User: The target is a surface-adhesin E family protein from unclassified Sphingorhabdus.

Target sequence: MRTFLIFLACLPSTSLASSRAPQADWRIVNWSDDVLLYVDHNSIQKSKSLVAYSAKIVFLKDASLSEVISQTEVRCDTRMSRNLKVSGVSKAGRTTAERASRVWRSVEAGTNVEREMQSVCM

Starting nanobody, numbered sequentially like the target: QVQLVESGGGLVRTGGSLRLSCAASGSTVYYIYMKWYRQAPGLQREWIATITWLGLKFYASSVEGRFTGSRENEETVYLYLNNLEPEDTAVYYCEVLLDGSGRTYWGQGTQVTVSS

Predicted starting complex, target first:
């Protein structure tokens, strides 16, 4: 199985039938000739000024890398962000995942996370 | 703008090791990845390694197990070349993909020569 998003544990106990996982709602928030940046709007969870969500970079012309998905938190009031987990898929279909540093950093102008924040902090 | 400088190439014997570096400079640099490619004379450029800003690493099968990439700081990535073979002789380039703009930049390359 090379798709990072498709691992339905044999849980089993979930009822019959079912692709029960919520479907992602990837909406584009930035782009260039080489990449598309998305936020999954069905992943957004807000608690006061803290927002957690999934973001994805899709590499359009890259020979080695297909996509990277991050589990990201931002604090909308203080413009801070951190990454909790990151995973990637190569063009050959290999997947890998790591815990990110989880260190809060300022959201800098012109970055992808600024565009994500503009989308999720509305 | 962004400037990339590769260094660390040189002449080594078969079985030897080298450490290449790729340093990005100019203005404040935020990147999504830095990659290594190589190109021997008369051959197509070959992707070897990708190091993302959050630490994910990917390698071409031709070098996996022998080459290791690492991020040393926000501006510098290393590529450790171990158990070098004459077939590894090439100019090694780094490429960066900038955060936000999605633009890519290339360095000028550093020559690696492996003698028998």

Every structure and outcome here is a computed prediction, and none has been checked by experiment. What happens in the first round, with Y30E and L54I?

Reply: The binder's Tyr30, in CDR1, rests against the target's Glu108 and Thr111, while Leu54, in CDR2, contacts Asn83 and Val86. The pair is predicted to be strongly deleterious, and no reliable binding mode emerges. Glu30 could be repelled by the target's Glu108, or the branched isoleucine could fit poorly.

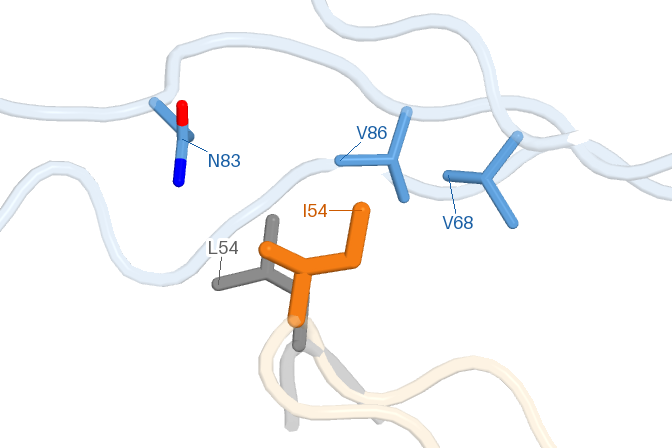
L54I beside the target's Val68, Asn83 and Val86, with the old side chain gray, the new one orange and target residues blue. Throughout, dashed lines are the polar contacts of just the one model drawn; the discussion ignores those that don't recur across predictions.

User: What about Y30W with G100P?

Reply: Tyr30 again lies on the target's Glu108 and Thr111, and the backbone of Gly100, in CDR3, hydrogen-bonds to the target's Asn30 and Asn112. This variant is far inferior by the score and cannot be placed with confidence. Proline has no backbone NH and restricts loop shape, which may disrupt those bonds, though the bulkier tryptophan could also be responsible.

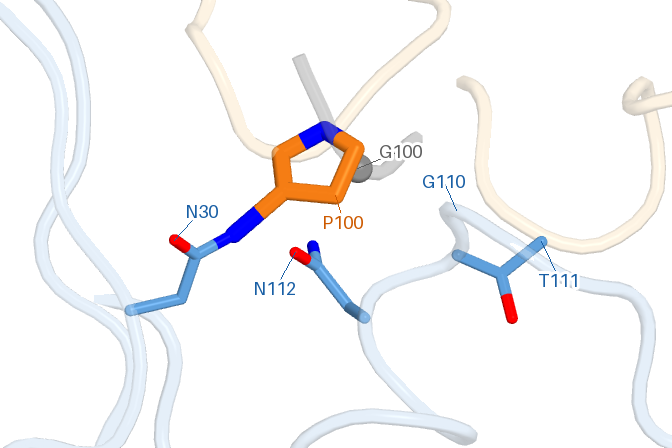
G100P with the target's Asn30, Thr111 and Asn112.

User: And Y30D with D99Y?

Reply: Along with Tyr30, this replaces the binder's Asp99, which sits against the target's Thr111 and hydrogen-bonds to Asn112, including its backbone. The combination is predicted to be severely damaging, leaving no dependable model of the complex. Tyrosine probably cannot reproduce the aspartate's compact hydrogen bonding, and Asp30 would bring a negative charge toward the target's Glu108.

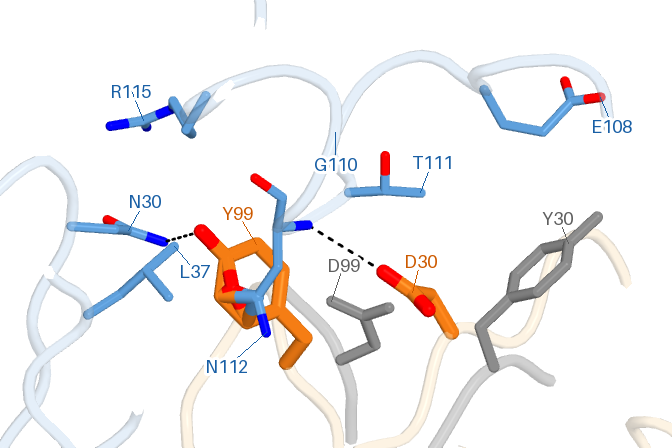
D99Y and Y30D near the target's Glu108, Thr111 and Asn112.

User: How do Y33Q and L56I fare?

Reply: The binder's Tyr33 contacts the target's Phe59 and hydrogen-bonds to Asp62. Leu56 spreads across the target's Val68, Val86, Ser87, Thr96, Ala97 and Glu98. The mutations are predicted to be neutral, so the parent sequence stays.

Gln33 keeps both of the tyrosine's interactions, whereas Ile56 reaches only Val86, Ser87 and Thr96. Among other shifts, the binder's Trp53 gains the target's Ile57, and its Lys35 loses a hydrogen bond to Ser64. Preserving a hydrogen-bonding group at 33 and a hydrophobic one at 56 seems sufficient.

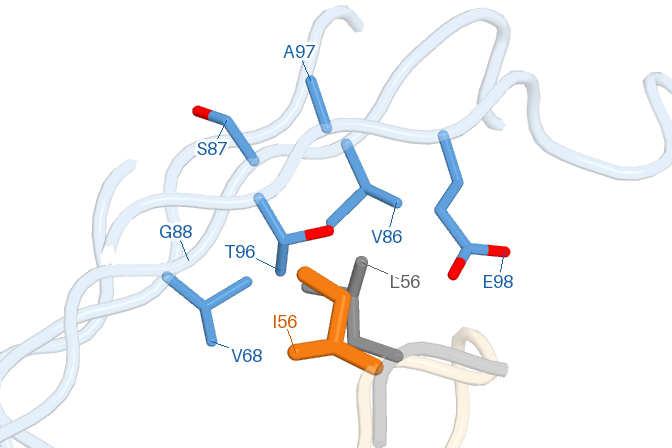
L56I among the target's Val68, Val86, Ser87 and Thr96.

User: What if Y33Q is paired with Y30H?

Reply: Both tyrosines go, one from the target's Glu108 and Thr111 and the other from Phe59 and Asp62. The result is superior by the score and becomes the parent sequence.

His30 and Gln33 keep the same partners. The binder's Glu95 is no longer close to the target's Asp62, which may relieve repulsion, while hydrogen bonds to the target's Ser64 and Ser32 disappear. That charge separation also occurs in the neutral fourth round, so the contacts do not fully explain the gain, and neither mutation can be credited alone.

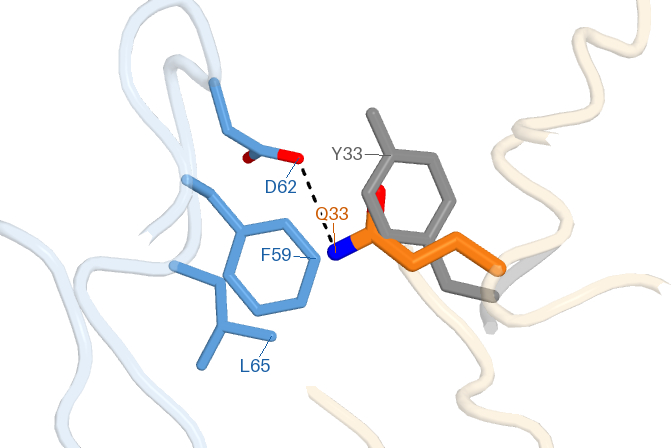
Y33Q beside the target's Phe59, Asp62 and Leu65.

User: What do K35Y and F58E do?

Reply: The binder's Lys35 forms a salt bridge with the target's Asp62, and Phe58 lies over Leu65, Gly88 and Ser90. Replacing both is predicted to be highly deleterious, with no convincing docked arrangement. Tyrosine cannot supply the positive charge, and glutamate would put a charge on a partly hydrophobic surface. Either might be enough.

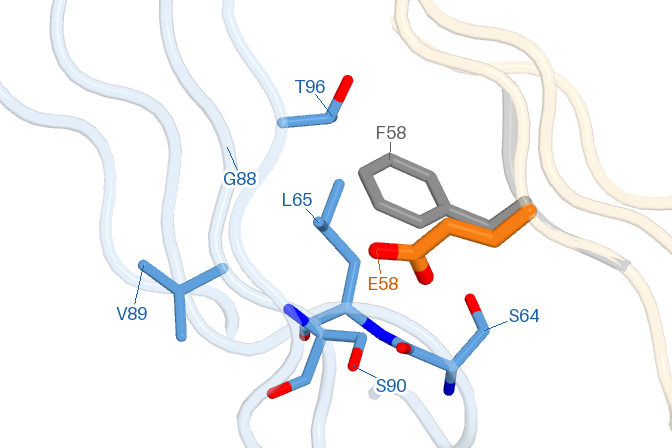
F58E, laid onto the earlier design's pose, near the target's Leu65, Gly88 and Ser90.

User: And S101T by itself?

Reply: The binder's Ser101 only grazes the target's Ser32 and Gly110. The mutation is predicted to be tolerated, with no real gain, and is not kept. Threonine makes the same faint contacts, so its extra methyl group apparently finds little to touch.

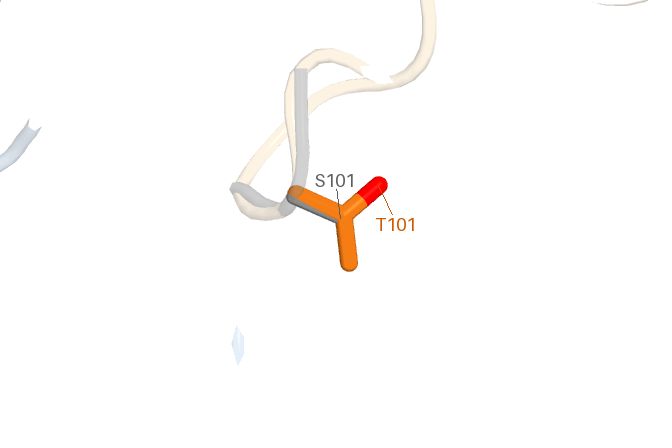
S101T, with no target residue close enough to be drawn.

User: How about F58W with S101K?

Reply: Phe58 covers the target's Leu65, Gly88 and Ser90, while Ser101 skims Ser32 and Gly110. By the score this pair is far inferior, and its position on the target is uncertain. The larger ring may crowd its site, or the long, charged lysine may unsettle CDR3.

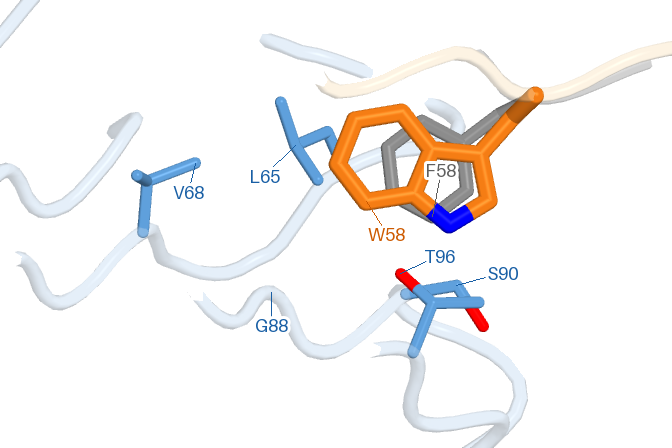
F58W with the target's Leu65, Gly88, Ser90 and Thr96.

User: What comes of S101G with G102T?

Reply: Both binder residues touch the target lightly, Ser101 at Ser32 and Gly110, and Gly102 at Ser32, Asp34 and Val35. The change is predicted to be strongly damaging.

Gly101 still brushes the target's Ser32, but Thr102 makes no lasting contact. The binder's Leu97 shifts from the target's Val35 to Asp34, and Gly100 loses its backbone bond to Asn30. Moving the flexible glycine along by one position may reshape the loop.

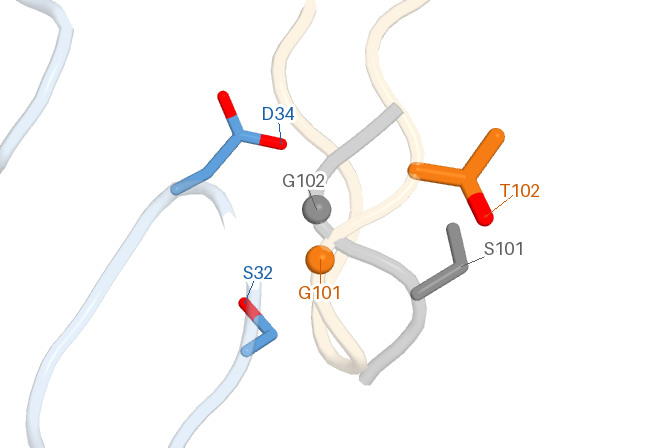
G102T and S101G near the target's Ser32 and Asp34, with the old binder laid onto the new pose.

User: What does G102S do alone?

Reply: It adds a small polar side chain where the binder's Gly102 just reaches the target's Ser32, Asp34 and Val35. This too is predicted to be strongly deleterious. Ser102 faintly touches Ser32 and Asp34, and both it and the binder's Leu97 lose Val35. Those changes are small for so large an effect, but serine may cost the loop its freedom while offering little in return.

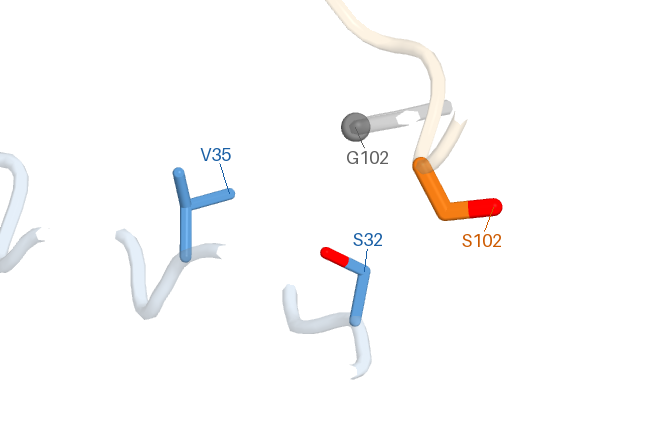
G102S beside the target's Ser32 and Val35.

User: And G102Y with T104S?

Reply: Gly102 has those same light contacts, and the binder's Thr104 only brushes the target's Asp34. The pair is predicted to be highly advantageous and becomes the parent sequence.

Tyr102 lies against the target's Asn30, Trp31, Ser32, Val35 and Asn112, and hydrogen-bonds to both asparagines. Ser104 has no persistent contact. The binder's Leu97 loses Val35, and Asp99 gives up one hydrogen bond to Asn112. A ring plausibly fills space that serine and threonine cannot reach, although the effect of T104S is not separated out.

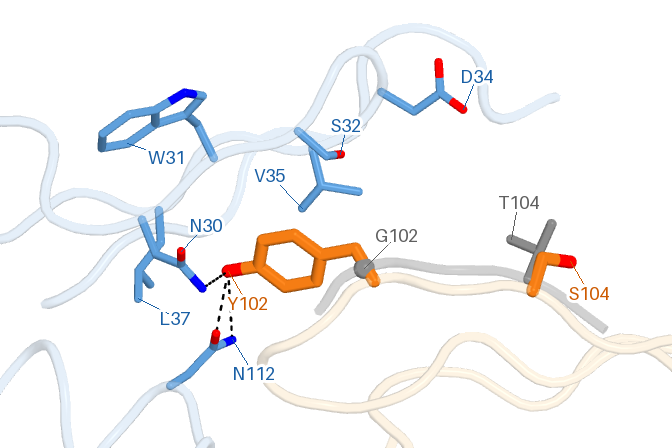
G102Y and T104S with the target's Asn30, Trp31, Ser32, Asp34, Val35 and Asn112.

User: What happens with L97D and Y102R?

Reply: The binder's Leu97 contacts the target's Phe59, and Tyr102 occupies the patch around Trp31, Val35 and the two asparagines. The variant is far inferior by the score, with no trustworthy binding mode. Both mutations put charges where uncharged side chains make close contact, and Asp97 might also be repelled by the target's Asp62.

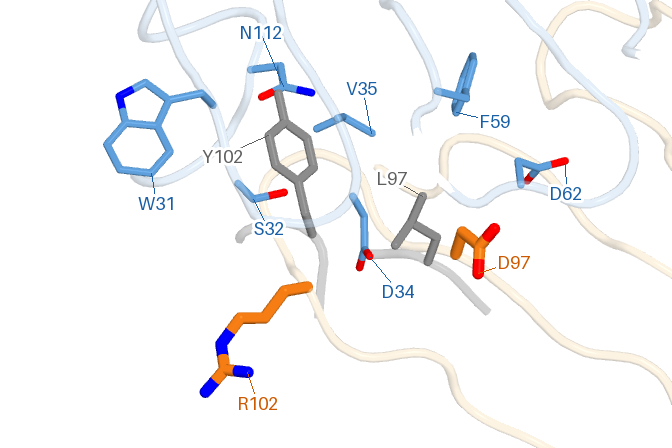
Y102R and L97D near the target's Trp31, Val35, Phe59, Asp62 and Asn112.

User: How does I32Y with F58L compare?

Reply: The binder's Ile32 touches the target's Phe59, and Phe58 now covers Leu65, Gly88, Ser90 and Thr96. Together the mutations are predicted to be neutral and are not carried forward.

Tyr32 contacts both Ile57 and Phe59, while Leu58 keeps only Leu65 and Ser90. The binder's Trp47 picks up Ala63, but Gln33 and Leu97 lose Phe59, and Trp53 loses Ile57. The tyrosine seems to take over its neighbours' contacts, so gains and losses may cancel.

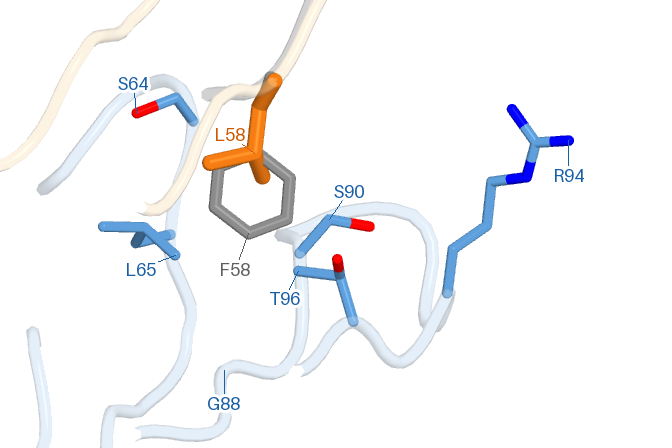
F58L beside the target's Leu65, Gly88, Ser90 and Thr96.

User: What about K35D with L56Q?

Reply: The binder's Lys35 pairs with the target's Asp62, and Leu56 rests on Val68, Val86, Ser87, Thr96 and Glu98. This is predicted to be severely damaging, and the complex cannot be modelled reliably. Asp35 would turn attraction into repulsion, while glutamine would set a polar amide against two valines. Their separate effects are unknown.

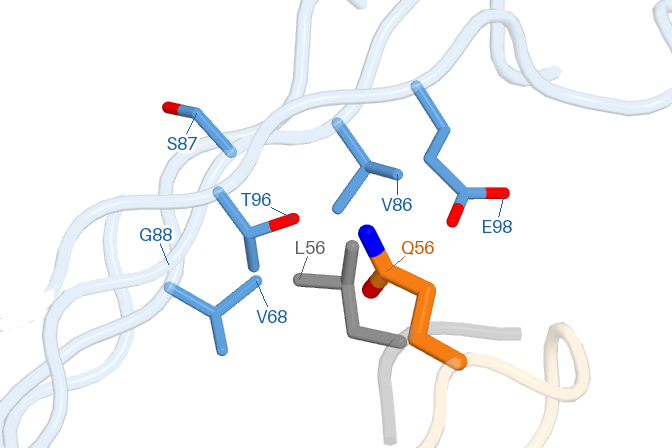
L56Q, laid onto the earlier design's pose, near the target's Val68, Val86 and Thr96.

User: And F58W combined with L97F?

Reply: Phe58 sits on the target's Leu65, Gly88, Ser90 and Thr96, and Leu97 on Phe59. The pair is inferior by the score, so the parent sequence stands. Trp58 keeps those partners and adds Val89, while Phe97 keeps Phe59 and adds Val35. The contacts therefore do not explain the decline, though the larger rings may fit with some strain.

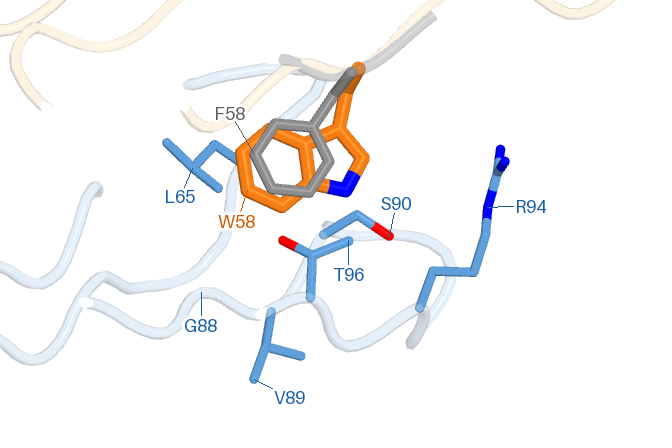
F58W among the target's Leu65, Gly88, Val89, Ser90 and Thr96.

User: What does S101T do in the current parent sequence?

Reply: The binder's Ser101 now grazes only the target's Gly110. Once again the mutation is predicted to be neutral and is left out. Thr101 makes the same slight contact, and the binder's Leu56 loses the target's Thr96. Either small hydroxyl side chain appears to suit this peripheral position.

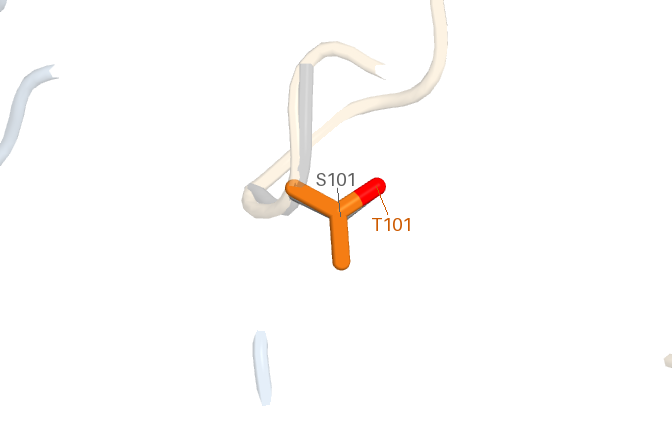
S101T, with no target residue near enough to show.

User: How about T28G?

Reply: The binder's Thr28, in CDR1, has no consistent contact with the target. Removing its side chain is predicted to be tolerated, and the parent sequence is unchanged. Gly28 makes no steady contact either, so there is probably little here to lose.

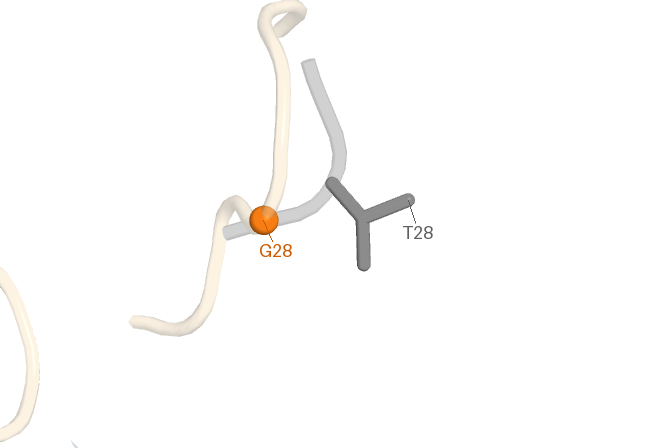
T28G, with the old binder laid onto the new pose and no target residue close enough to draw.

User: And Y102F?

Reply: The binder's Tyr102 contacts the target's Asn30, Trp31, Ser32, Val35 and Asn112, with hydrogen bonds to the asparagines. The variant is level with the parent sequence by the score, so tyrosine stays.

Phe102 keeps all the packing but neither hydrogen bond, while the binder's Asp99 and the Gly100 backbone each gain a bond to Asn112. This suggests that the ring matters most and that neighbours can make up for the missing hydroxyl.

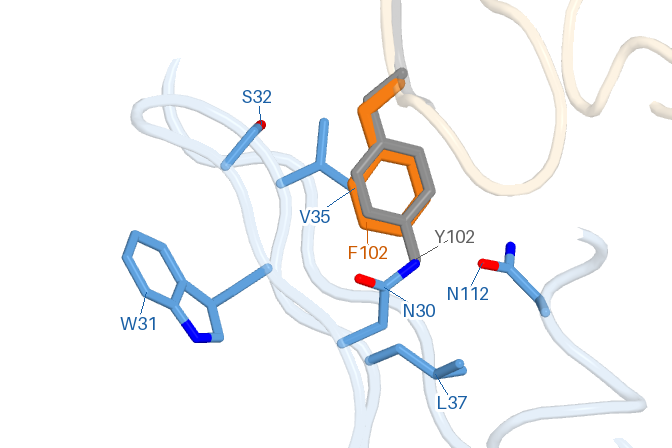
Y102F with the target's Asn30, Trp31, Ser32, Val35 and Asn112.

User: What is the effect of W53N?

Reply: The binder's Trp53, in CDR2, leans on the target's Ile57 and Val68. The mutation is predicted to be beneficial and enters the parent sequence. Asn53 has no stable contact with the target, while the framework's Trp47 gains the target's Ala63. Removing the bulky ring may let the binder settle better, but the contacts alone do not establish why.

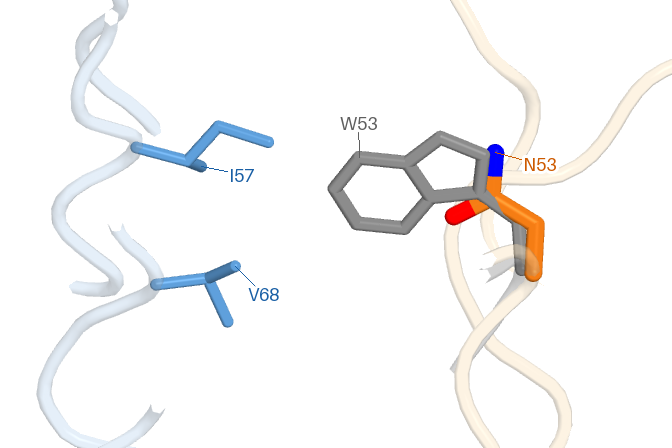
W53N near the target's Ile57 and Val68.

User: Which design is best overall?

Reply: It is the one carrying Y30H, Y33Q, W53N, G102Y and T104S. It is far superior to the start by the score, and its interface is predicted with confidence.

Final sequence: QVQLVESGGGLVRTGGSLRLSCAASGSTVHYIQMKWYRQAPGLQREWIATITNLGLKFYASSVEGRFTGSRENEETVYLYLNNLEPEDTAVYYCEVLLDGSYRSYWGQGTQVTVSS

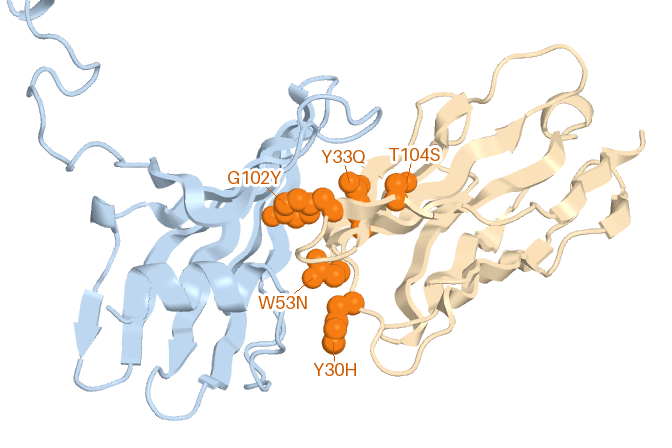
The whole final complex, with the target pale blue, the binder pale orange and the side chains that differ from the start as orange spheres.

User: What does this target want from a binder?

Reply: In CDR3, the predictions favor an aromatic ring at position 102, tyrosine or phenylalanine, against the target's Asn30, Trp31, Ser32, Val35 and Asn112. Beside it, the binder's Asp99 and the Gly100 backbone supply hydrogen bonds to the same asparagine patch.

In CDR2, they favor medium-sized hydrophobic side chains, with Leu54, Leu56 and Phe58 covering the target's strand surface around Val68, Val86 and Gly88, along with nearby Leu65. Isoleucine at 56 and leucine at 58 are tolerated in the pairs tried, and position 53 does better with asparagine than tryptophan.

The target's Asp62 is well served by a positive charge at binder position 35 and a hydrogen-bonding group at 33, with the binder's Thr50 bonding to neighbouring Ser64. The binder's Ile32 and Leu97 cover Phe59, and His30 rests on Glu108.

The predictions disfavor serine at binder position 102. They also disfavor variants with acidic residues at 30, 35, 58 or 97, glutamine at 56, tryptophan at 58, tyrosine at 99, proline at 100, or threonine or arginine at 102, although each of these is seen only alongside another mutation.